The target was a bacterial MGMT family protein.

Target sequence: MSKLEKKGPAADKGRVVGPGFNKRVYALVQKIPRGSVATYGDIAAALGEAKVARHVGWALAALQKAADNELYNGESVPWHRVVNARGTISVGGNPLRPPEQALRLREEGVEVSAQNKLQLDKYRLRNIST

Starting nanobody, numbered sequentially along its chain: QVQLQESGGGLVQPGGSLRLSCAASGSLSDIIFNGWYRQAPGKQREPVAISVRSGKTHYAEPVKGRFTISRDNAQNKVYLQMNSLKPEDTAVYYCWLLYEGATRRSWGQGTQVTVSS

Predicted structure:
């Protein structure tokens, strides 16, 4: 029903971004094995739309508010394995998220510098698919 | 493996203060990170405060300015001073440490903090 989104400011969110988008992000991120990373763009591209990397970031940020008993929450989805295209941990609204991400990655054997940077060539997952 | 035990939790009225203590069975001299998590009923555990080896500290936005993480190397203790407590701070609070060379954090068993009138 993509043609029904005609009200208000132009909602140019594609069919990829809509009901169930966050669940698809979480399911895909769960496929990233321990010790590997993907970029937000990698996740977006695997969902069929590389231009929605920002929405991937929002989906992963929403895990911070998930209830403990939800299927997808901050413990069940390895959100810490997703970094930006420069191999850097992104800064968001929660100042604890970047150091927590660095800690979780280090616990998995991923080298993370004091500047929150890692070598994508060394850790980036080659194949990620739905 | 280092054992950690929290203490200092309890029931307190809104606006009150508590100081949580975390006793480590080993020396603090080789830790590279330490911090506190909390978990409210039905919610995920969330980080509250993190201290790095350099002494730099980071706080969750809801607690910034009200909570202070510190430590006493001579007593092998880490602390969380909690001031101006709110009902939203009600949770089990867990301390944790990461030692240089370790692959996993050491966690405490948690201490209950309840803020209620």
């Amino acid at each position: 029903m993509s043609k029904l989104e005609k009200k208000g400011p132009a909602a140019d969110k594609g069919r990829v971004v809509g009901p169930g988008f966050n669940k698809r992000v979480y399911a895909l991120v769960q496929k990233i094995p321990r010790g590997s990373v993907a970029t937000y763009g990698d996740i977006a591209a695997a969902l069929g739309e590389a231009k929605v990397a920002r929405h991937v970031g929002w989906a992963l940020a929403a895990l911070q508010k998930a209830a403990d008993n939800e299927l997808y929450n901050g413990e069940s989805v390895p959100w810490h394995r997703v970094v930006n295209a420069r191999g850097t941990i992104s800064v968001g609204g929660n100042p604890l998220r970047p150091p927590e991400q660095a800690l979780r990655l280090r616990e998995e054997g991923v080298e993370v510098s004091a500047q929150n940077k890692l070598q994508l060539d060394k850790y980036r997952l080659r194949n990620i698919s739905t | 493996q280092v054992q950690l035990q929290e203490s200092g939790g309890g029931l307190v009225q809104p606006g009150g203060s508590l100081r949580l203590s975390c006793a480590a069975s080993g020396s603090l001299s080789d830790i590279i990170f330490n911090g506190w998590y909390r978990q409210a009923p039905g919610k995920q555990r969330e980080p509250v405060a993190i201290s790095v080896r350099s002494g730099k500290t980071h706080y969750a936005e809801p607690v910034k300015g009200r909570f202070t993480i510190s430590r006493d190397n001579a007593q092998n203790k880490v602390y969380l001073q909690m001031n101006s407590l709110k009902p939203e701070d009600t949770a089990v609070y867990y301390c944790w440490l990461l030692y240089e060379g370790a692959t996993r954090r050491s966690w405490g068993q948690g201490t209950q903090v309840t803020v209620s009138s």

All structures and binding effects here were predicted from computer models, and none was measured.

The first step changed the binder's Phe33 to Tyr in CDR1, Tyr59 to His in CDR2 and Leu98 to Pro in CDR3, which appeared to compromise predicted binding. Phe33 had rested against the target's Leu103 and Arg106, while the other two only grazed the surface. The variant could not be placed reliably, so the cause remained open.

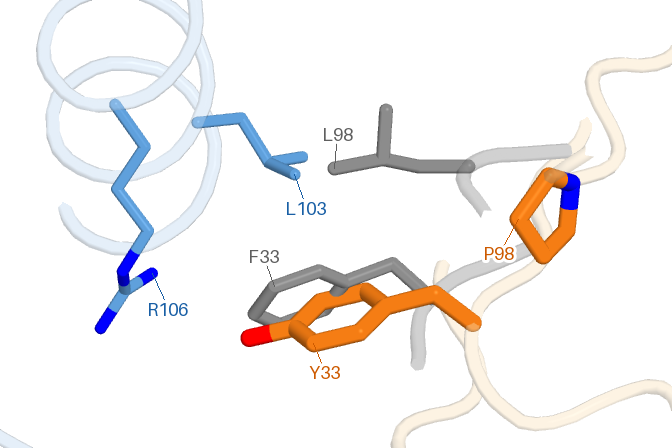
Phe33 to Tyr and Leu98 to Pro near the target's Leu103 and Arg106, overlaid on the earlier pose, with old side chains gray, new ones orange and target residues blue. Dashes in these pictures mark polar contacts in a single prediction; some don't hold up in repeat predictions, and the text doesn't count them.

Against the starting design, Tyr59 to Thr was predicted to make a poorer binder. The tyrosine had only brushed the target's Pro95 and Leu96, and the variant had no dependable pose, so the contacts did not explain the loss.

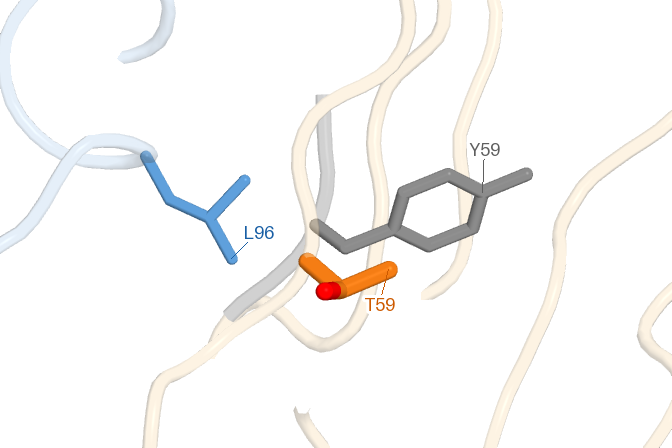
Tyr59 to Thr near the target's Leu96.

Taken alone, Thr103 to Asn in CDR3 gave a variant predicted to bind less tightly than the start. The threonine had made only a glancing contact with the target's Glu107. Again the placement was uncertain and the reason unclear.

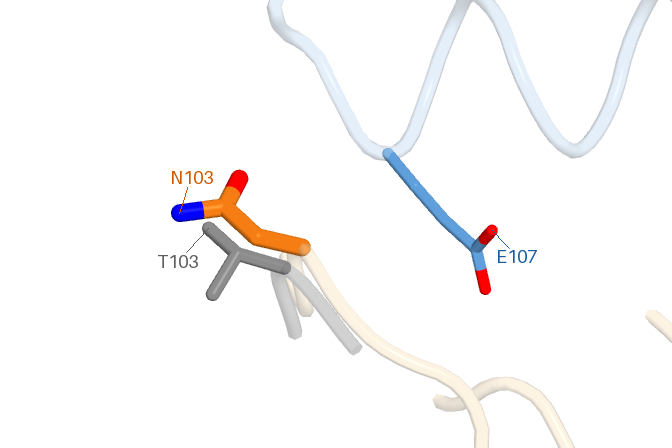
Thr103 to Asn near the target's Glu107, overlaid on the earlier pose.

For Leu28 to Ile in CDR1, His58 to Pro in CDR2 and Tyr99 to Leu in CDR3, computed binding was much higher. His58 had lain against the target's Pro99, whereas Pro58 met its Pro95 and Leu96, a nonpolar patch that plausibly suited a nonpolar ring. Positions 28 and 99 of the binder made no lasting contact before or after. No edit could be credited separately, and all three were carried forward.

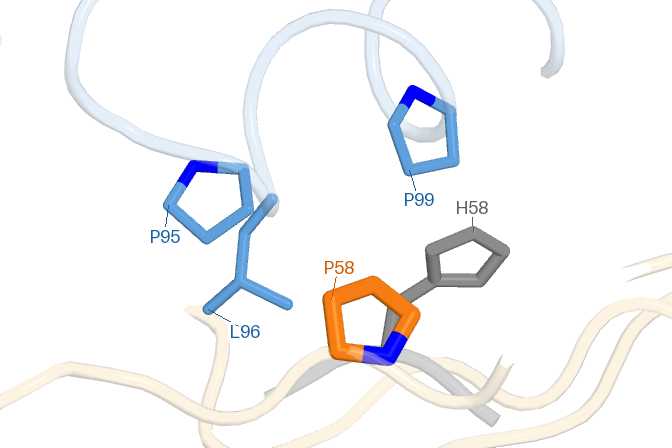
His58 to Pro beside the target's Pro95, Leu96 and Pro99.

As for Phe33 to Glu, the binder ended up with better predicted binding. The ring had leaned on the target's Leu103, while the glutamate only skimmed Leu103 and Arg106. A negative charge may have suited the neighborhood of that arginine, though no salt bridge formed. Elsewhere, the binder's Val52 gained packing on the target's Pro99 and its Arg53 came near Arg106, while its Leu98 and Arg105 lost some contacts. The edit was kept.

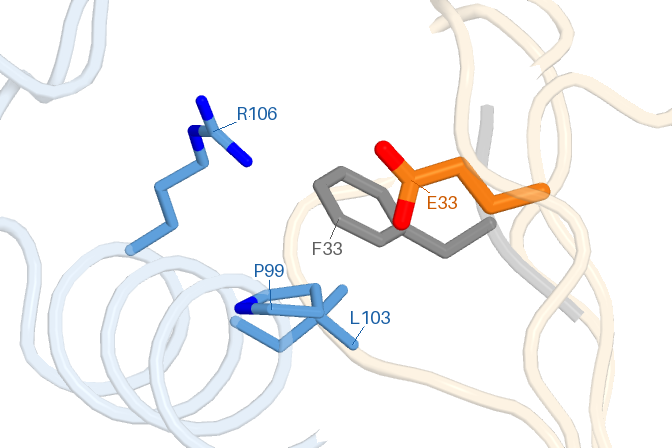
Phe33 to Glu with the target's Pro99, Leu103 and Arg106.

With Ile50 to Leu and Tyr59 to Leu in CDR2, plus Thr103 to Lys, the binder was expected to bind far less tightly than the best design so far. It adopted a different pose. Position 50 left the target's Leu96 and Pro99 for Glu100, Leu103 and Arg104, position 59 moved to the edge of Leu103, and position 103 traded Glu107 for Glu70. Leaving the nonpolar patch may have been costly, but no single edit could be blamed.

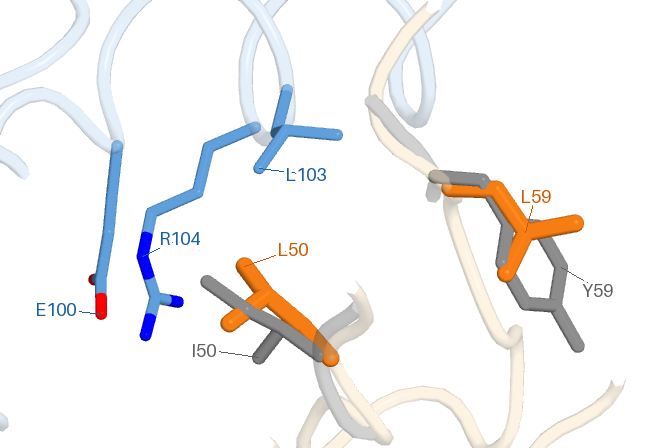
Ile50 to Leu and Tyr59 to Leu near the target's Glu100, Leu103 and Arg104, with the old binder overlaid on the new pose.

The next step, Arg53 to Ser in CDR2, appeared to boost predicted binding. Arg53 had pressed against the target's Arg106, putting two positive charges together. The small, neutral serine made no stable contact, so relief of repulsion was the likely benefit. The binder's Arg105 also regained a backbone hydrogen bond with the target's Glu107. Ser53 was carried forward.

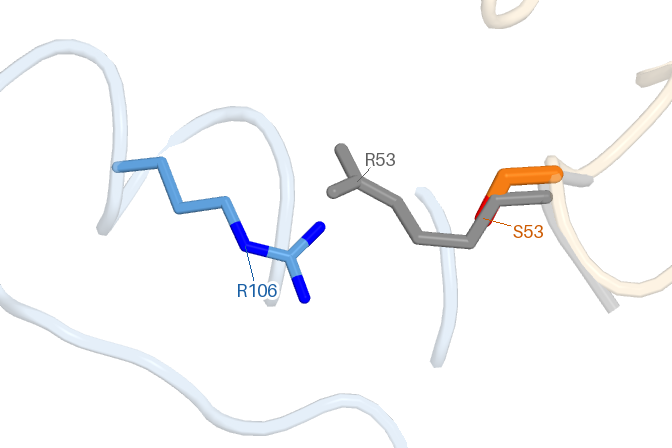
Arg53 to Ser near the target's Arg106.

Against the best design so far, Tyr59 to Asp, Trp96 to Tyr and Arg105 to Tyr were predicted to make a much poorer binder. In CDR3, Trp96 had covered the target's Leu103, and Arg105 had formed salt bridges with its Glu100 and Glu107. Tyrosine could not supply that charge, but with three edits and no trustworthy pose, the loss could not be apportioned.

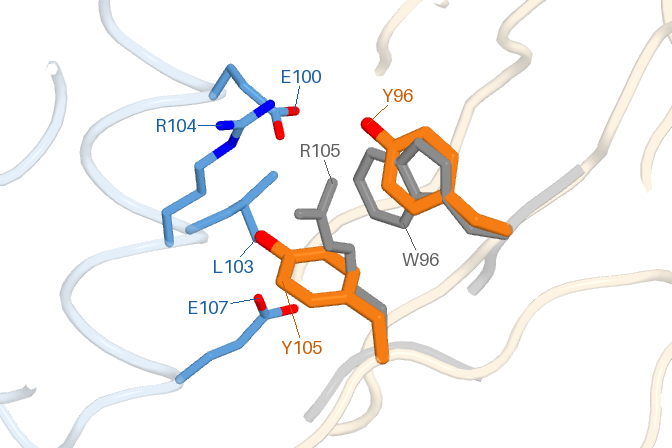
Arg105 to Tyr and Trp96 to Tyr with the target's Glu100, Leu103, Arg104 and Glu107, overlaid on the earlier pose.

Taken alone, Arg105 to Tyr gave a variant predicted to bind far less tightly than the best design so far. The tyrosine packed against the target's Leu103 and Arg106 and hydrogen bonded to the latter, but both salt bridges vanished. So did framework hydrogen bonds from Tyr37 to the target's Glu100 and from Gly42 to its Asp68. The new contacts apparently could not replace the charge pairing.

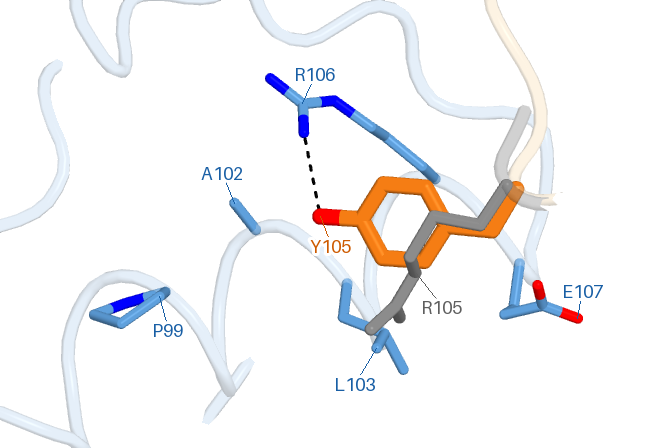
Arg105 to Tyr among the target's Pro99, Ala102, Leu103, Arg106 and Glu107, with the old binder overlaid on the new pose.

For Asp30 to Arg in CDR1, computed binding was about steady. Neither residue kept hold of the target, which probably explained why reversing the charge mattered so little. Asp30 stayed.

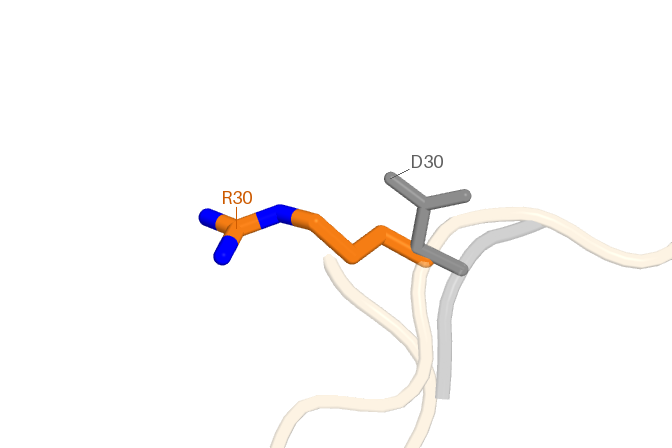
Asp30 to Arg, with no target residue close enough to be drawn.

As for Tyr59 to Phe, Leu98 to Ile and Arg105 to Tyr, the binder ended up with far worse predicted binding. No reliable pose emerged. The first two were conservative edits at the fringe of the interface, and the third had already caused a large drop by itself, making it the likely cause.

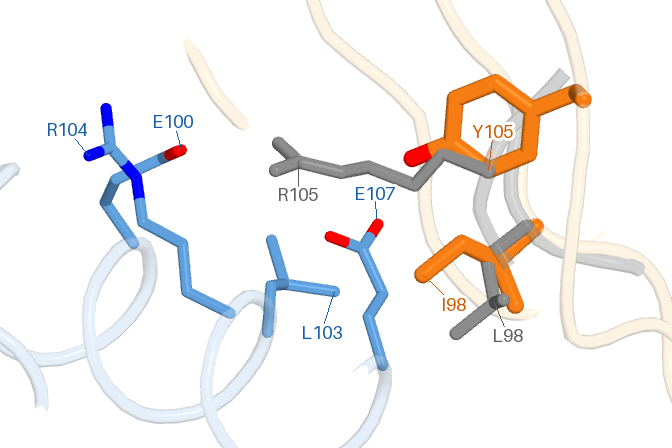
Arg105 to Tyr and Leu98 to Ile with the target's Glu100, Leu103, Arg104 and Glu107, overlaid on the earlier pose.

With Arg105 to Thr, the binder was expected to bind much less tightly. Threonine retained only the contact with the target's Leu103. The pose shifted, and although the binder's Glu33 gained a salt bridge to the target's Arg106, framework residues Tyr37, Gly42 and Gln44 lost hydrogen bonds. A large and a small neutral residue had now both fared badly, suggesting that the position needed arginine's charge and reach.

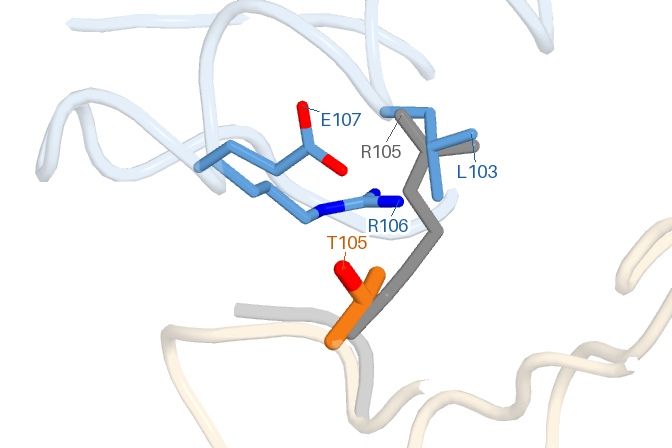
Arg105 to Thr near the target's Leu103, Arg106 and Glu107, with the old binder overlaid on the new pose.

Combining Pro58 to Ile, Thr103 to Tyr and Arg105 to Thr appeared to compromise predicted binding severely. Ile58 kept proline's contacts with the target's Pro95 and Leu96, and Tyr103 reached its Glu111. The salt bridges at position 105 were gone, however, and the pose shifted much as with Thr105 alone, which probably accounted for the result.

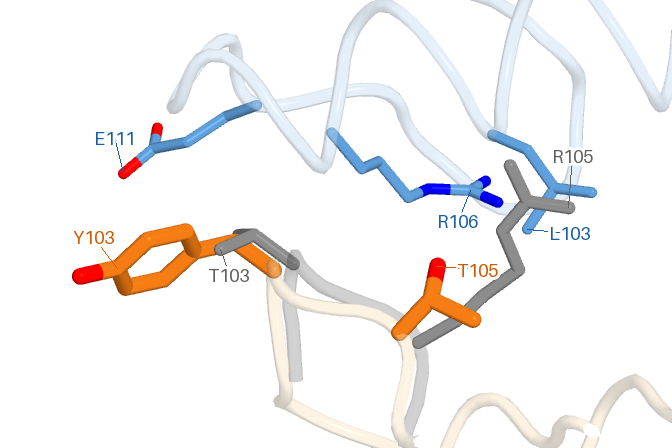
Arg105 to Thr and Thr103 to Tyr near the target's Leu103, Arg106 and Glu111, with the old binder overlaid on the new pose.

Against the best design so far, Val52 to Arg in CDR2, Tyr59 to Glu and Leu98 to Phe were predicted to make a poorer binder. Arg52 still met the target's Pro99, Glu59 still grazed Pro95 and Leu96, and Phe98 made fuller contact with Leu103. Placing two charges beside a nonpolar patch may have hurt, though the contacts showed no clear cause.

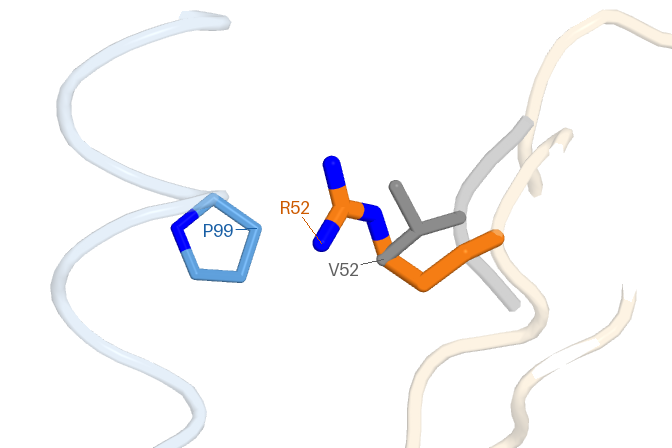
Val52 to Arg beside the target's Pro99.

Taken alone, Tyr59 to Ile gave a variant predicted to bind about as tightly as the best design so far. Like tyrosine, isoleucine just brushed the target's Pro95 and Leu96. Given the loss with threonine in the starting design, this position may have preferred some hydrophobic bulk without needing a ring. Tyr59 stayed.

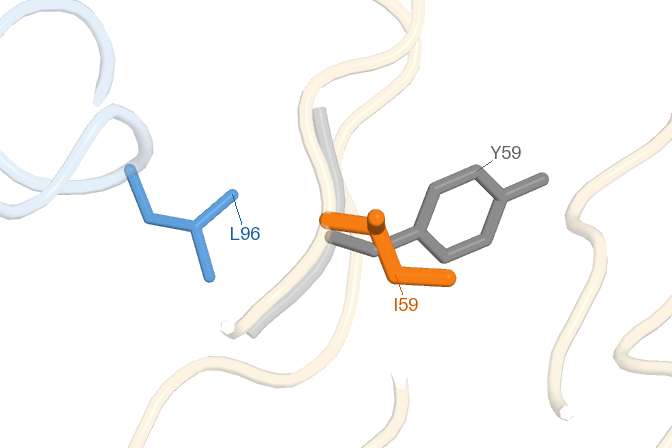
Tyr59 to Ile near the target's Leu96.

The best design overall carried Leu28 to Ile, Phe33 to Glu, Arg53 to Ser, His58 to Pro and Tyr99 to Leu. It was predicted to bind far better than the start, with a confidently modelled interface.

Final sequence: QVQLQESGGGLVQPGGSLRLSCAASGSISDIIENGWYRQAPGKQREPVAISVSSGKTPYAEPVKGRFTISRDNAQNKVYLQMNSLKPEDTAVYYCWLLLEGATRRSWGQGTQVTVSS

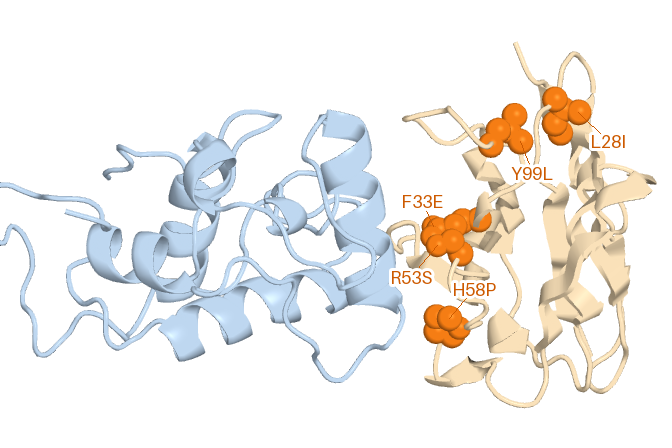
The final complex, with the target pale blue, the binder pale orange and side chains that differ from the start as orange spheres.

The predictions favored, most clearly, arginine at binder position 105, bridging the helical Glu100 and Glu107 of the target despite the target's Arg104 nearby. They also favored nonpolar cover, with the binder's Pro47, Ile50, Val52 and Pro58 over the target's Pro95, Leu96 and Pro99, and its Trp96 on Leu103. The framework supplied hydrogen bonds from Tyr37 to the target's Glu100, from the Gly42 backbone to that of Asp68, and from Gln44 to the backbone of Leu63, Gln64, Ala66 and Gly74, although these three positions were never edited.

Near the target's Arg106, the predictions favored an acidic residue at binder position 33 and a small, neutral one at 53. The things to avoid were a positive charge against that arginine, threonine at binder position 59 and, above all, a neutral replacement for the binder's Arg105.